Side-chain substitutions in an antibody Fv directed at a Blautia helix-turn-helix protein

The site on this target, an HTH araC/xylS-type domain-containing protein from Blautia, posed a problem of mixed chemistry. Its helices and loops placed isoleucines among serines, glutamines and charges of both signs, so a binder had to cover nonpolar surface while replacing the hydrogen bonds that polar groups would otherwise make with water. All structures and changes in binding described here came from computation, not experiment.

Target sequence: MQKLFKKYEGISITEYILDIKIEAACNMLRYSDRQIQEIAEYLHYGSISHFSTAFRKKMHQSPKEYRDQNRKTVF

Starting Fv: VH: EVQLVESGGGLVQPGGSLRLSCAASGFTFSSFEMHWVRQAPGKGLEWVAYIYPSSSNTYYADSVKGRFTISADTSKNTAYLQMNSLRAEDTAVYYCAREGDINNDVVAVFEYWGQGTLVTVSS VL: DIQMTQSPSSLSASVGDRVTITCRASQSISDYLAWYQQKPGKAPKLLIYSSSTLLSGVPSRFSGSRSGTDFTLTISSLQPEDFATYYCQQYDSDNTYTFGQGTKVEIK

Predicted complex (target, then binder):
């Protein structure tokens, strides 16, 4: 908690939580085969569209577009 | 083909109850928000409620909270609006609508609409 | 609560006219605004989402734009089939959705 607050010093708790959720979403999009709906539910979004709206606000693209451009091969 | 068919509208007295149905077909029902939007005669559009069937998350406009309940039966691909304690100002055409699946994104806009069902609340 | 103030409430125009309809949001909604067309006795039809993106099959005479919290629907050359009521709708707010009050376009 302290370490993460230092990284985001000067932002609200709400903005901090959003950043953590979006970072987790990006990791799951790059490194897993989880469906977008499953990611949204795991991160406690109310629906796919609510997740997609929050994701697009931070990443400027949809979760599907991000995955298509950033998918990693896992060994 | 996406289709939405509302039913259950009619005439009801103030204080009465009515249940609307929205039968859906042509898409994976549990994956999209299902909405009710109403339009009083000669007036504009008013969003009423939505449900996300996969999680049963529900949300309501302030004007209907505590009186209306939205639900869904995924085995029947049907959304419902239970309307209790009806008032004259609830008189409207009630549309069901599905959110959008457009350009590789699920977007909270109303891409598909039914033709509506009329609810009249009058003595 | 995000309020959408739509103007004008009605207008009359001739075939071929350029028509402009505006919506103002009470707070920032980014680009999360949609436009609908509704003809008498019919359900609304989605025209534009994300403030300026036309749905497939919508004629190119329709366009949308944003300047801050002001959003504009433009019909570059009004056609007889464009006689309808137009609504804006925000979808930025979590768990709620707000429509403008509508603009009726009448042909002279």
């Amino acid at each position: 908690m302290q370490k993460l607050f230092k990284k985001y010093e000067g932002i609200s708790i709400t903005e901090y939580i959003l950043d953590i959720k979006i970072e987790a979403a990006c990791n799951m999009l790059r490194y897993s085969d989880r469906q977008i709906q499953e990611i949204a539910e795991y991160l406690h979004y109310g629906s796919i569209s609510h997740f997609s709206t929050a994701f697009r606000k931070k990443m400027h693209q949809s979760p599907k577009e991000y995955r298509d451009q950033n998918r990693k091969t896992v060994f | 083909e996406v289709q939405l068919v509302e039913s259950g509208g009619g005439l009801v007295q103030p204080g009465g109850s009515l249940r609307l149905s929205c039968a859906a077909s042509g898409f994976t029902f549990s994956s999209f928000e299902m909405h009710w939007v109403r339009q009083a005669p000669g007036k504009g559009l008013e969003w009423v409620a939505y449900i996300y069937p996969s999680s049963s998350n529900t949300y309501y406009a302030d004007s209907v909270k505590g009186r209306f309940t939205i639900s869904a039966d995924t085995s029947k691909n049907t959304a419902y609006l239970q309307m209790n304690s009806l008032r004259a100002e609830d008189t409207a055409v009630y549309y069901c609508a599905r959110e959008g699946d457009i350009n590789n994104d699920v977007v909270a806009v109303f891409e598909y609409w039914g033709q509506g069902t009329l609810v009249t609340v009058s003595s | 609560d995000i309020q959408m103030t739509q103007s004008p409430s009605s207008l009359s125009a001739s075939v071929g006219d350029r028509v402009t309809i505006t919506c103002r949001a009470s707070q920032s909604i980014s680009d999360y605004l949609a436009w609908y067309q509704q003809k008498p006795g019919k359900a609304p039809k989605l025209l534009i989402y994300s403030s300026s993106t036309l749905l497939s099959g919508v004629p190119s005479r329709f366009s949308g734009s944003r300047s801050g919290t002001d959003f504009t629907l433009t019909i570059s050359s009004l056609q007889p089939e464009d006689f309808a009521t137009y609504y804006c709708q925000q979808y930025d707010s979590d768990n709620t959705y707000t429509f403008g009050q509508g603009t009726k376009v009448e042909i002279k």

Antibody residues are marked HC (heavy chain) or LC (light chain) and numbered sequentially along each chain; unmarked residues belong to the target. Each design was built on and compared with the reference, the best design up to that point, initially the starting Fv.

HC p.Asn57Asp, in CDR-H2, was predicted to be deleterious. The asparagine had hydrogen-bonded to the backbone of target Gly46, and the new design could not be placed reliably on the target. Aspartate lacks the amide's hydrogen-bond donor, which may have been needed there.

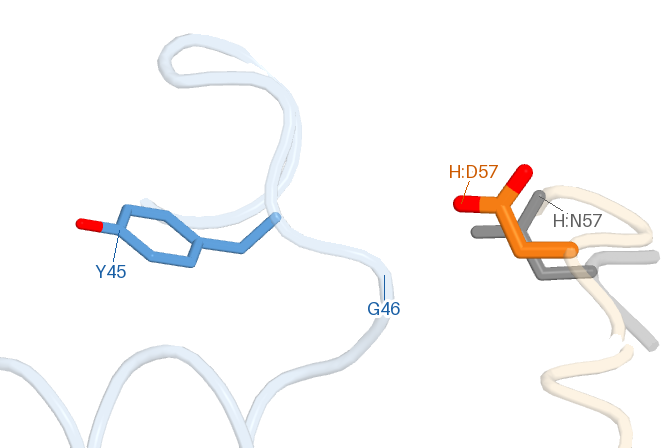
HC p.Asn57Asp is shown with the old side chain in gray, the new one in orange, and target Tyr45 and Gly46 in blue. Here and below, any dashes link polar atoms that lie close in one sampled model; only those that persist from model to model count as bonds in the text.

Pairing HC p.Ser30Asn with HC p.Tyr52Phe was predicted to be neutral. HC position 30, in CDR-H1, only grazed Gln37 with either side chain. In CDR-H2, phenylalanine gave up the tyrosine's hydrogen bond to Gln37 but lay against Gln37, Ser47 and Ile48, so added packing may have offset the missing bond. Neither substitution was kept.

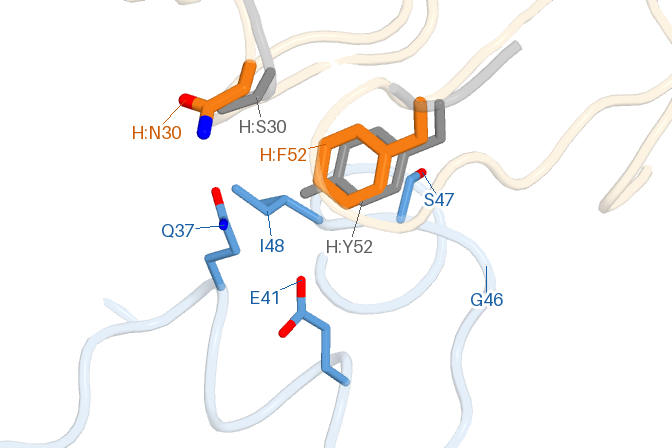
HC p.Tyr52Phe and HC p.Ser30Asn are shown with target Gln37, Glu41, Gly46, Ser47 and Ile48.

HC p.Ser54Lys with HC p.Ile102Tyr gave a predicted gain and became the reference. In CDR-H2, lysine replaced the serine's hydrogen bonds to Gln37 and Glu41 with packing and a salt bridge to Glu41. In CDR-H3, tyrosine settled against Gln37 and Ile48, whereas isoleucine had made no lasting contact. The pose also shifted: HC Glu33 gained hydrogen bonds to the backbone of Ile48 and Ser49, while it and HC Tyr50 lost theirs to His50. Either substitution, or both, could have been responsible.

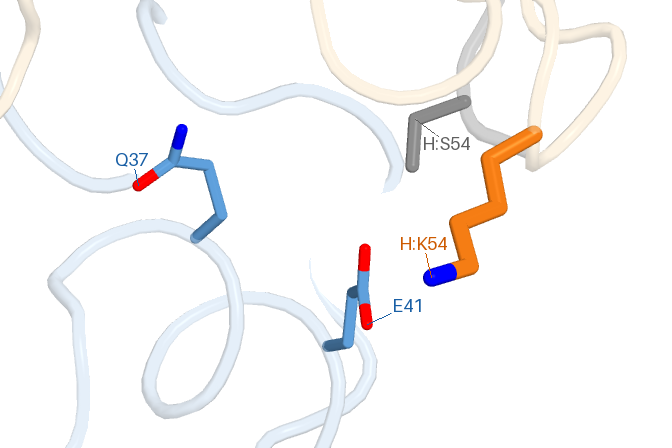
HC p.Ser54Lys is shown with target Gln37 and Glu41.

In CDR-L3, LC p.Asp94Tyr was predicted to boost binding and was carried forward. Aspartate had contacted His50 and Thr53 and hydrogen-bonded to His50. Tyrosine lost that bond but spread across Ser49, His50 and Thr53, and HC Glu99 regained a hydrogen bond to Ser49. A broad ring probably covered this helical surface at a lower cost in displaced water than a carboxylate did.

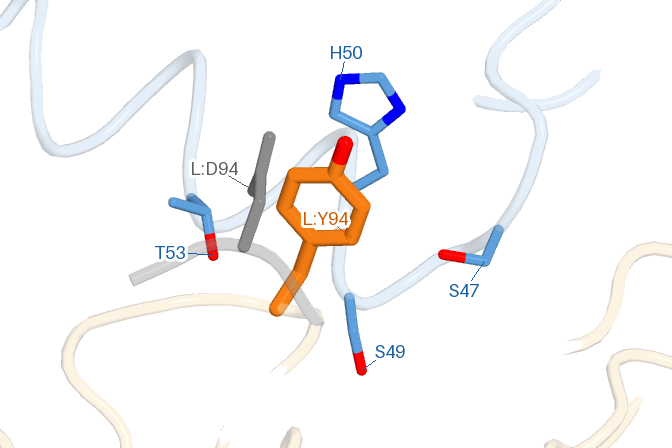
LC p.Asp94Tyr is shown with target Ser47, Ser49, His50 and Thr53.

A predicted loss followed HC p.Tyr102Leu. Leucine touched the same residues as tyrosine, namely Ile36, Gln37 and Ile48, so its own contacts did not explain the result. The disappearance of the hydrogen bond between HC Glu99 and Ser49 may have contributed.

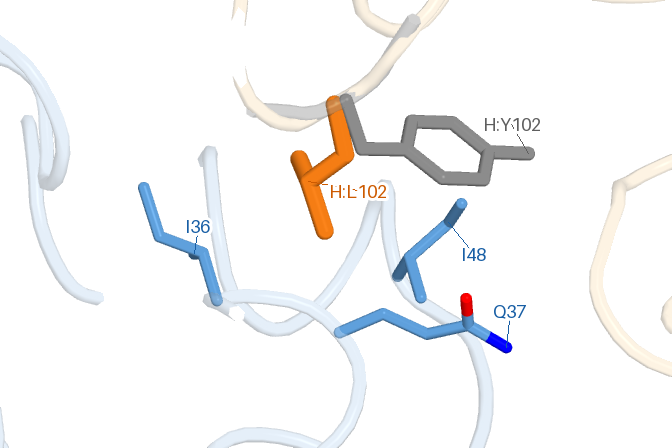
HC p.Tyr102Leu is shown with target Ile36, Gln37 and Ile48.

The combination of HC p.Asn103His and LC p.Tyr94Ser was predicted to be strongly deleterious. In the reference, HC Asn103 of CDR-H3 rested on Gln35 and Ile36 and hydrogen-bonded to Gln37 and the Ile36 backbone, while LC Tyr94 covered Ser49, His50 and Thr53. No dependable pose emerged, perhaps because a well-fitted amide and a broad ring were removed together.

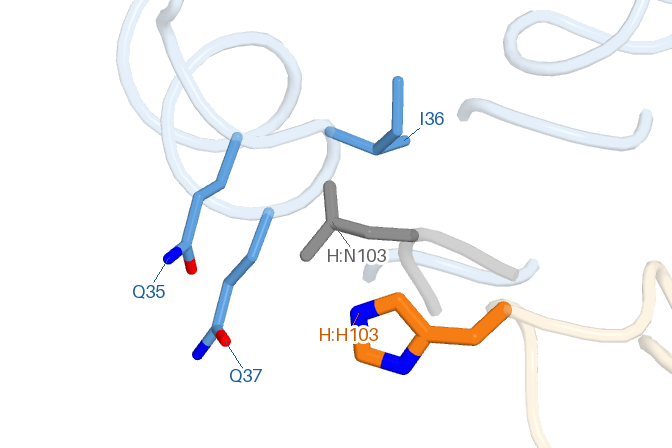
HC p.Asn103His is shown with target Gln35, Ile36 and Gln37.

HC p.Tyr52Trp and HC p.Tyr59Ile, both in CDR-H2, were together predicted to diminish binding sharply. Tryptophan extended the packing from Ser47 and Ile48 to Ala40, Glu41 and Gly46, while isoleucine lost the faint contact of HC Tyr59 with Gly46 and Ser47. HC Glu33 lost hydrogen bonds to Ser47 and the Ser49 backbone, suggesting that wider packing did not repay a disturbed polar network.

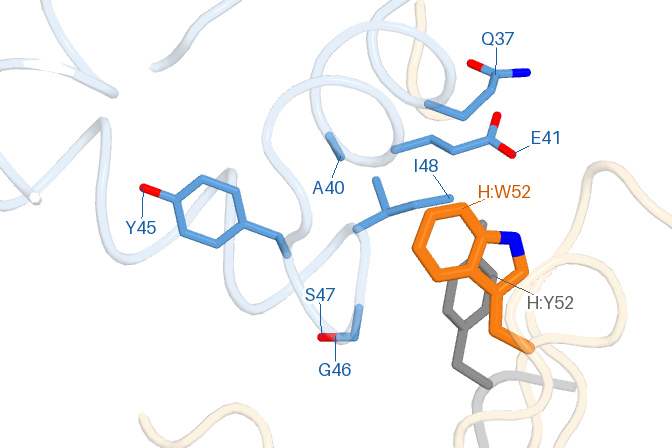
HC p.Tyr52Trp is shown with target residues including Ala40, Glu41, Gly46, Ser47 and Ile48.

On its own, HC p.Glu33Ile in CDR-H1 caused a large predicted loss. The glutamate had hydrogen-bonded to Ser47, Ser49 and the backbone of Ile48 and Ser49. An isoleucine side chain can accept none of these bonds, and the modelled complex had no reliable arrangement, which pointed to the carboxylate as an anchor.

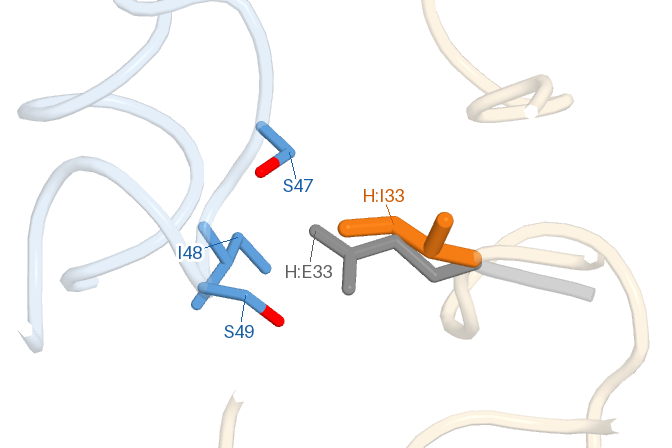
HC p.Glu33Ile is shown with target Ser47, Ile48 and Ser49.

The design bearing HC p.Lys54Tyr and HC p.Ser55Ala was predicted to diminish binding greatly. It removed both the charge that paired with Glu41 and the CDR-H2 hydroxyl that bonded to the Gly46 backbone. Its placement on the target was uncertain, and the two effects could not be separated.

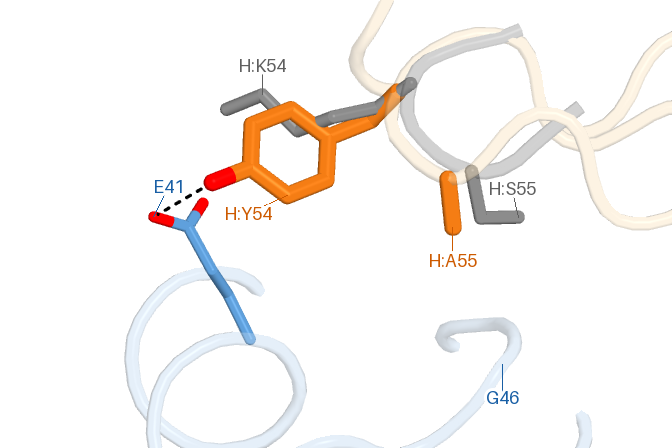
HC p.Lys54Tyr and HC p.Ser55Ala are shown with target Glu41 and Gly46.

For HC p.Asp105Phe with LC p.Tyr94His, the predicted loss was large. HC Asp105, in CDR-H3, had hydrogen-bonded to Ser62 and leaned on Lys64, although it sat near the like charge of Glu65. Any relief of that repulsion was apparently outweighed by losing the polar contact, shrinking the ring at LC position 94, or both. No trustworthy pose was available to show which.

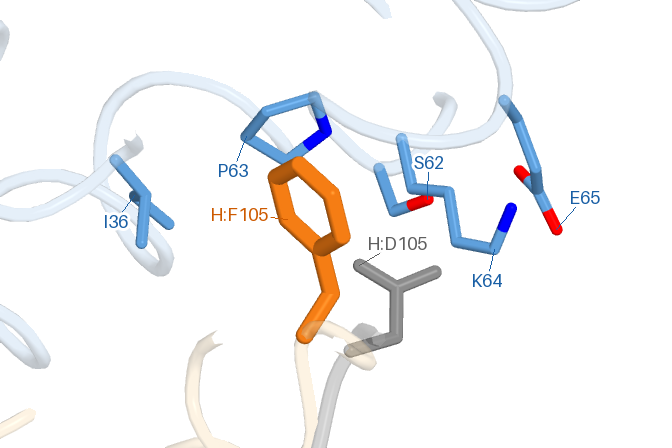
HC p.Asp105Phe is shown with target Ile36, Ser62, Pro63, Lys64 and Glu65.

HC p.Phe32Asn, in CDR-H1, together with HC p.Tyr59Thr was predicted to be deleterious. The phenylalanine had only brushed Gln37, and the tyrosine Gly46 and Ser47; neither replacement held a contact. HC Glu33 stopped packing against Ile48, so the rings may have supported neighbouring antibody residues. A new salt bridge from LC Asp92 to Arg56 did not compensate.

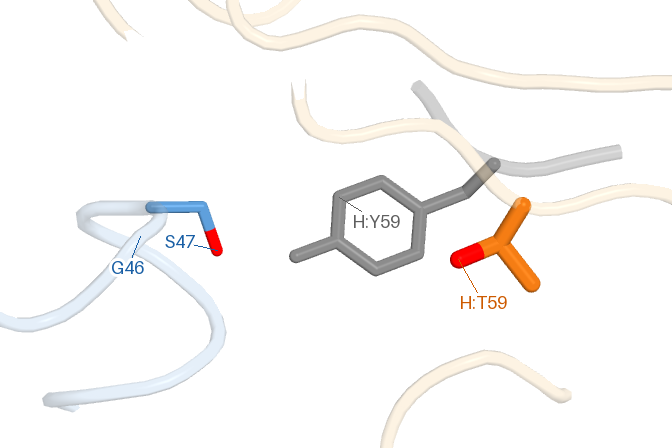
HC p.Tyr59Thr is shown with target Gly46 and Ser47.

LC p.Tyr97Arg, in CDR-L3, was predicted to be neutral and was not retained. Arginine hydrogen-bonded to Ser49, which tyrosine had scarcely reached. The cost of drawing a charged group out of water may have cancelled the value of that bond.

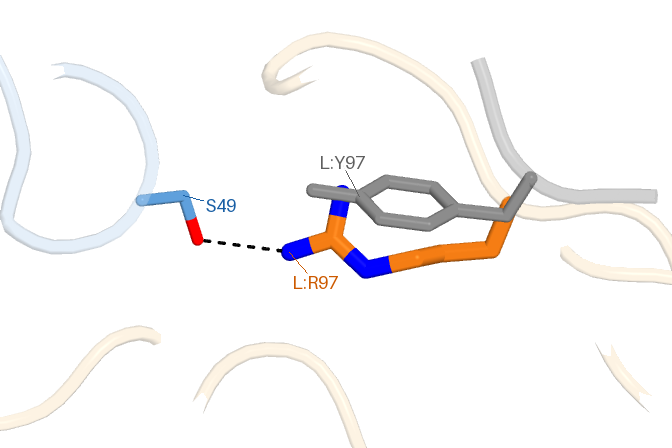
LC p.Tyr97Arg is shown with target Ser49.

Combining HC p.Phe32Thr with HC p.Tyr59Ser brought a predicted loss. Neither small side chain stayed in touch with the target. HC Glu33 again lost its packing against Ile48, and the hydrogen bonds from HC Tyr50 to Ser47 and from HC Asn57 to the Gly46 backbone disappeared. This fitted an indirect, supporting role for one or both rings.

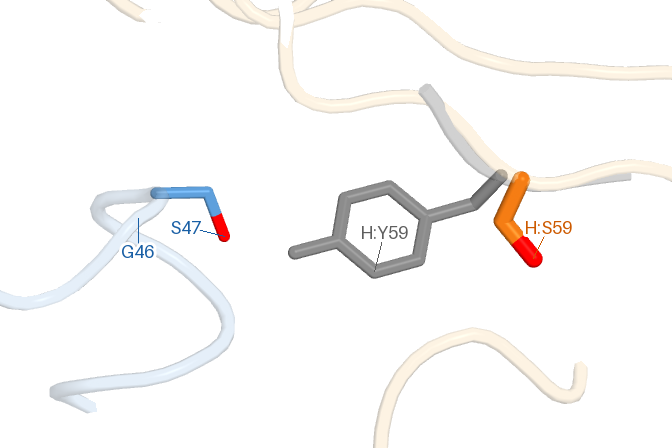
HC p.Tyr59Ser is shown with target Gly46 and Ser47.

HC p.Ala108Gln with LC p.Ser93Asp was predicted to be strongly beneficial, and both entered the reference. Where the CDR-H3 alanine had hardly met Ser49, glutamine packed against it and hydrogen-bonded to Thr53 and Arg56. The CDR-L3 aspartate only skimmed Thr53 and Arg56, though its charge may have suited the arginine, and the backbone of LC Asp92 gained a hydrogen bond to Arg56. Better engagement of this helix probably explained the gain, but neither substitution was tested alone.

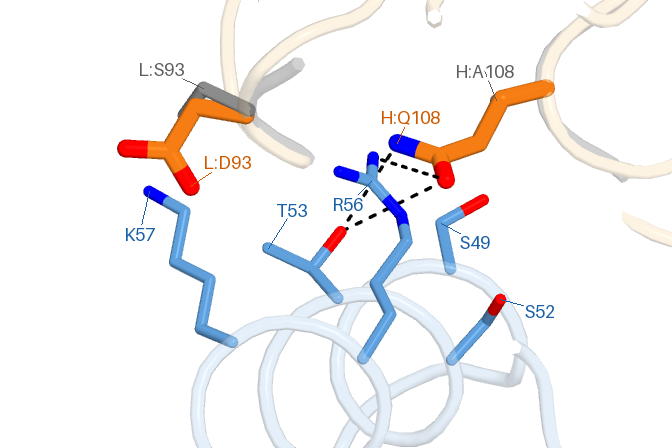
HC p.Ala108Gln and LC p.Ser93Asp are shown with target Ser49, Ser52, Thr53, Arg56 and Lys57.

The single substitution HC p.Asn103Phe was predicted to diminish binding. Phenylalanine kept none of the asparagine's packing or hydrogen bonds along Gln35, Ile36 and Gln37, and made only glancing contact with Lys64. HC Glu33 also lost its bond to Ser47. This stretch of the target seemed to suit a compact amide better than a nonpolar ring.

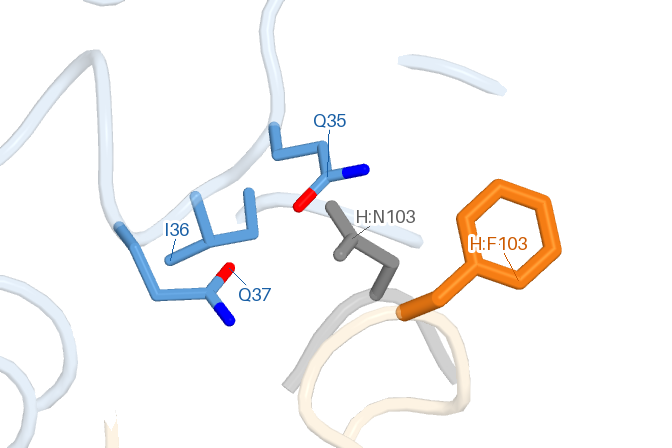
HC p.Asn103Phe is shown with target Gln35, Ile36 and Gln37.

A design joining HC p.Tyr59Met to LC p.Tyr97Arg was predicted to be deleterious. Arginine again bonded to Ser49, while methionine made no stable contact and HC Glu33 no longer packed against Ile48. Because the arginine alone had been neutral in the previous reference, removal of HC Tyr59 was the likelier cause.

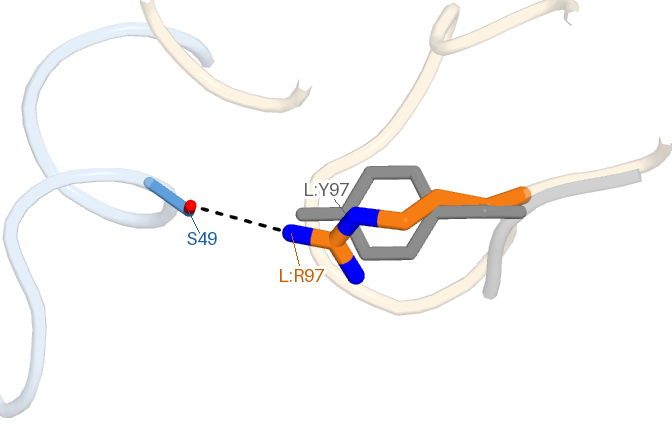
LC p.Tyr97Arg is shown with target Ser49.

HC p.Glu99Arg and HC p.Asn103Asp, both in CDR-H3, produced a large predicted loss. Arginine preserved a hydrogen bond to Ser49 and added packing against Ile48, but reversed the local charge. Aspartate lost the asparagine's hydrogen bonds and lay only loosely by Ile36 and Lys64, and HC Tyr102 stopped packing against Ile36. The missing amide donor was a plausible cause, although the charge reversal could also have mattered.

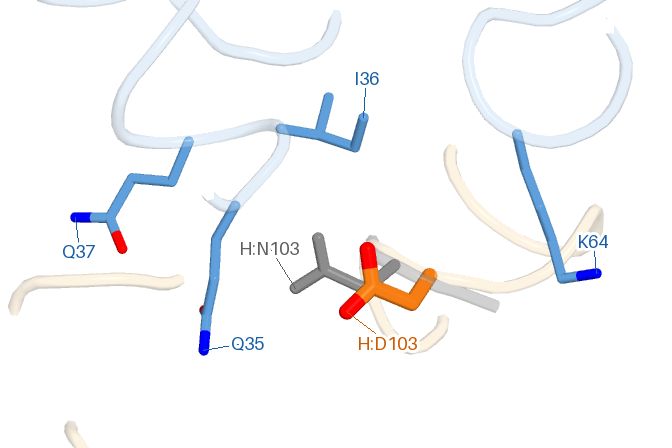
HC p.Asn103Asp is shown with target Gln35, Ile36, Gln37 and Lys64.

HC p.Ser31Lys with LC p.Tyr94Asp was predicted to diminish binding. HC position 31, in CDR-H1, remained at the fringe of Gln37. The restored aspartate touched Ser49, His50 and Thr53 and hydrogen-bonded to His50, but the salt bridge from HC Lys54 to Glu41 was lost. The result agreed with the earlier preference for tyrosine at LC position 94, without excluding an effect of the new lysine.

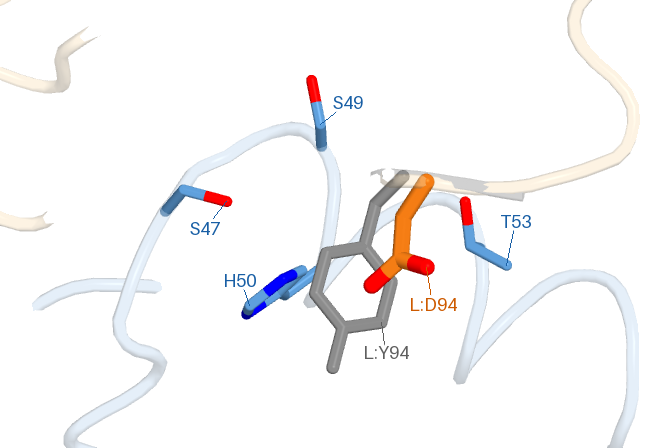
LC p.Tyr94Asp is shown with target Ser47, Ser49, His50 and Thr53.

The best design overall carried HC p.Ser54Lys, HC p.Ile102Tyr, HC p.Ala108Gln, LC p.Ser93Asp and LC p.Asp94Tyr. It showed a large predicted gain over the starting Fv, and its interface was modelled with confidence.

Its sequence was: VH: EVQLVESGGGLVQPGGSLRLSCAASGFTFSSFEMHWVRQAPGKGLEWVAYIYPKSSNTYYADSVKGRFTISADTSKNTAYLQMNSLRAEDTAVYYCAREGDYNNDVVQVFEYWGQGTLVTVSS VL: DIQMTQSPSSLSASVGDRVTITCRASQSISDYLAWYQQKPGKAPKLLIYSSSTLLSGVPSRFSGSRSGTDFTLTISSLQPEDFATYYCQQYDDYNTYTFGQGTKVEIK

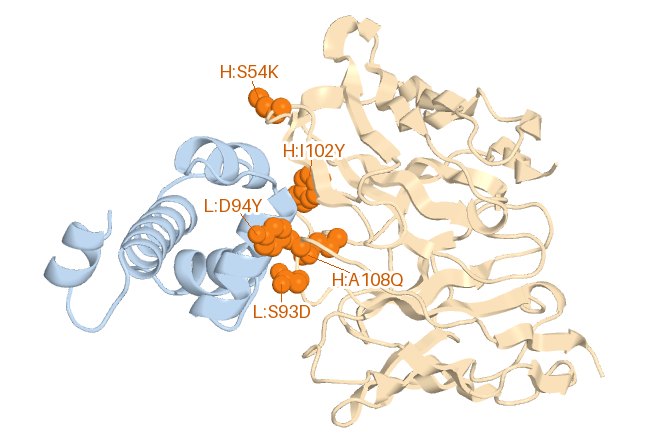
The whole complex is shown with the target in pale blue, the Fv in pale orange, and the side chains that differ from the start as orange spheres.

Taken together, the predictions favored a binder with a carboxylate at HC position 33 to accept hydrogen bonds from target Ser47 through Ser49, and a small amide at HC position 103 for Gln35 through Gln37. Around these, they preferred tyrosine at HC position 102 over Ile36, Gln37 and Ile48, and at LC position 94 over Ser49, His50 and Thr53. Neutral hydrogen-bond donors at HC position 57 and, less certainly, HC position 55 suited the Gly46 backbone. On the evidence of paired substitutions only, the predictions also favored lysine at HC position 54 opposite Glu41, glutamine at HC position 108 with aspartate at LC position 93 near Thr53 and Arg56, and retention of HC Asp105 beside Ser62.

The predictions argued against replacing the polar anchors with nonpolar side chains, turning the interface asparagines into aspartates, and removing peripheral rings such as HC Tyr59 merely because they made little contact. Extra packing or an extra hydrogen bond did not by itself bring a predicted gain, particularly when the contacts of HC Glu33 were disturbed.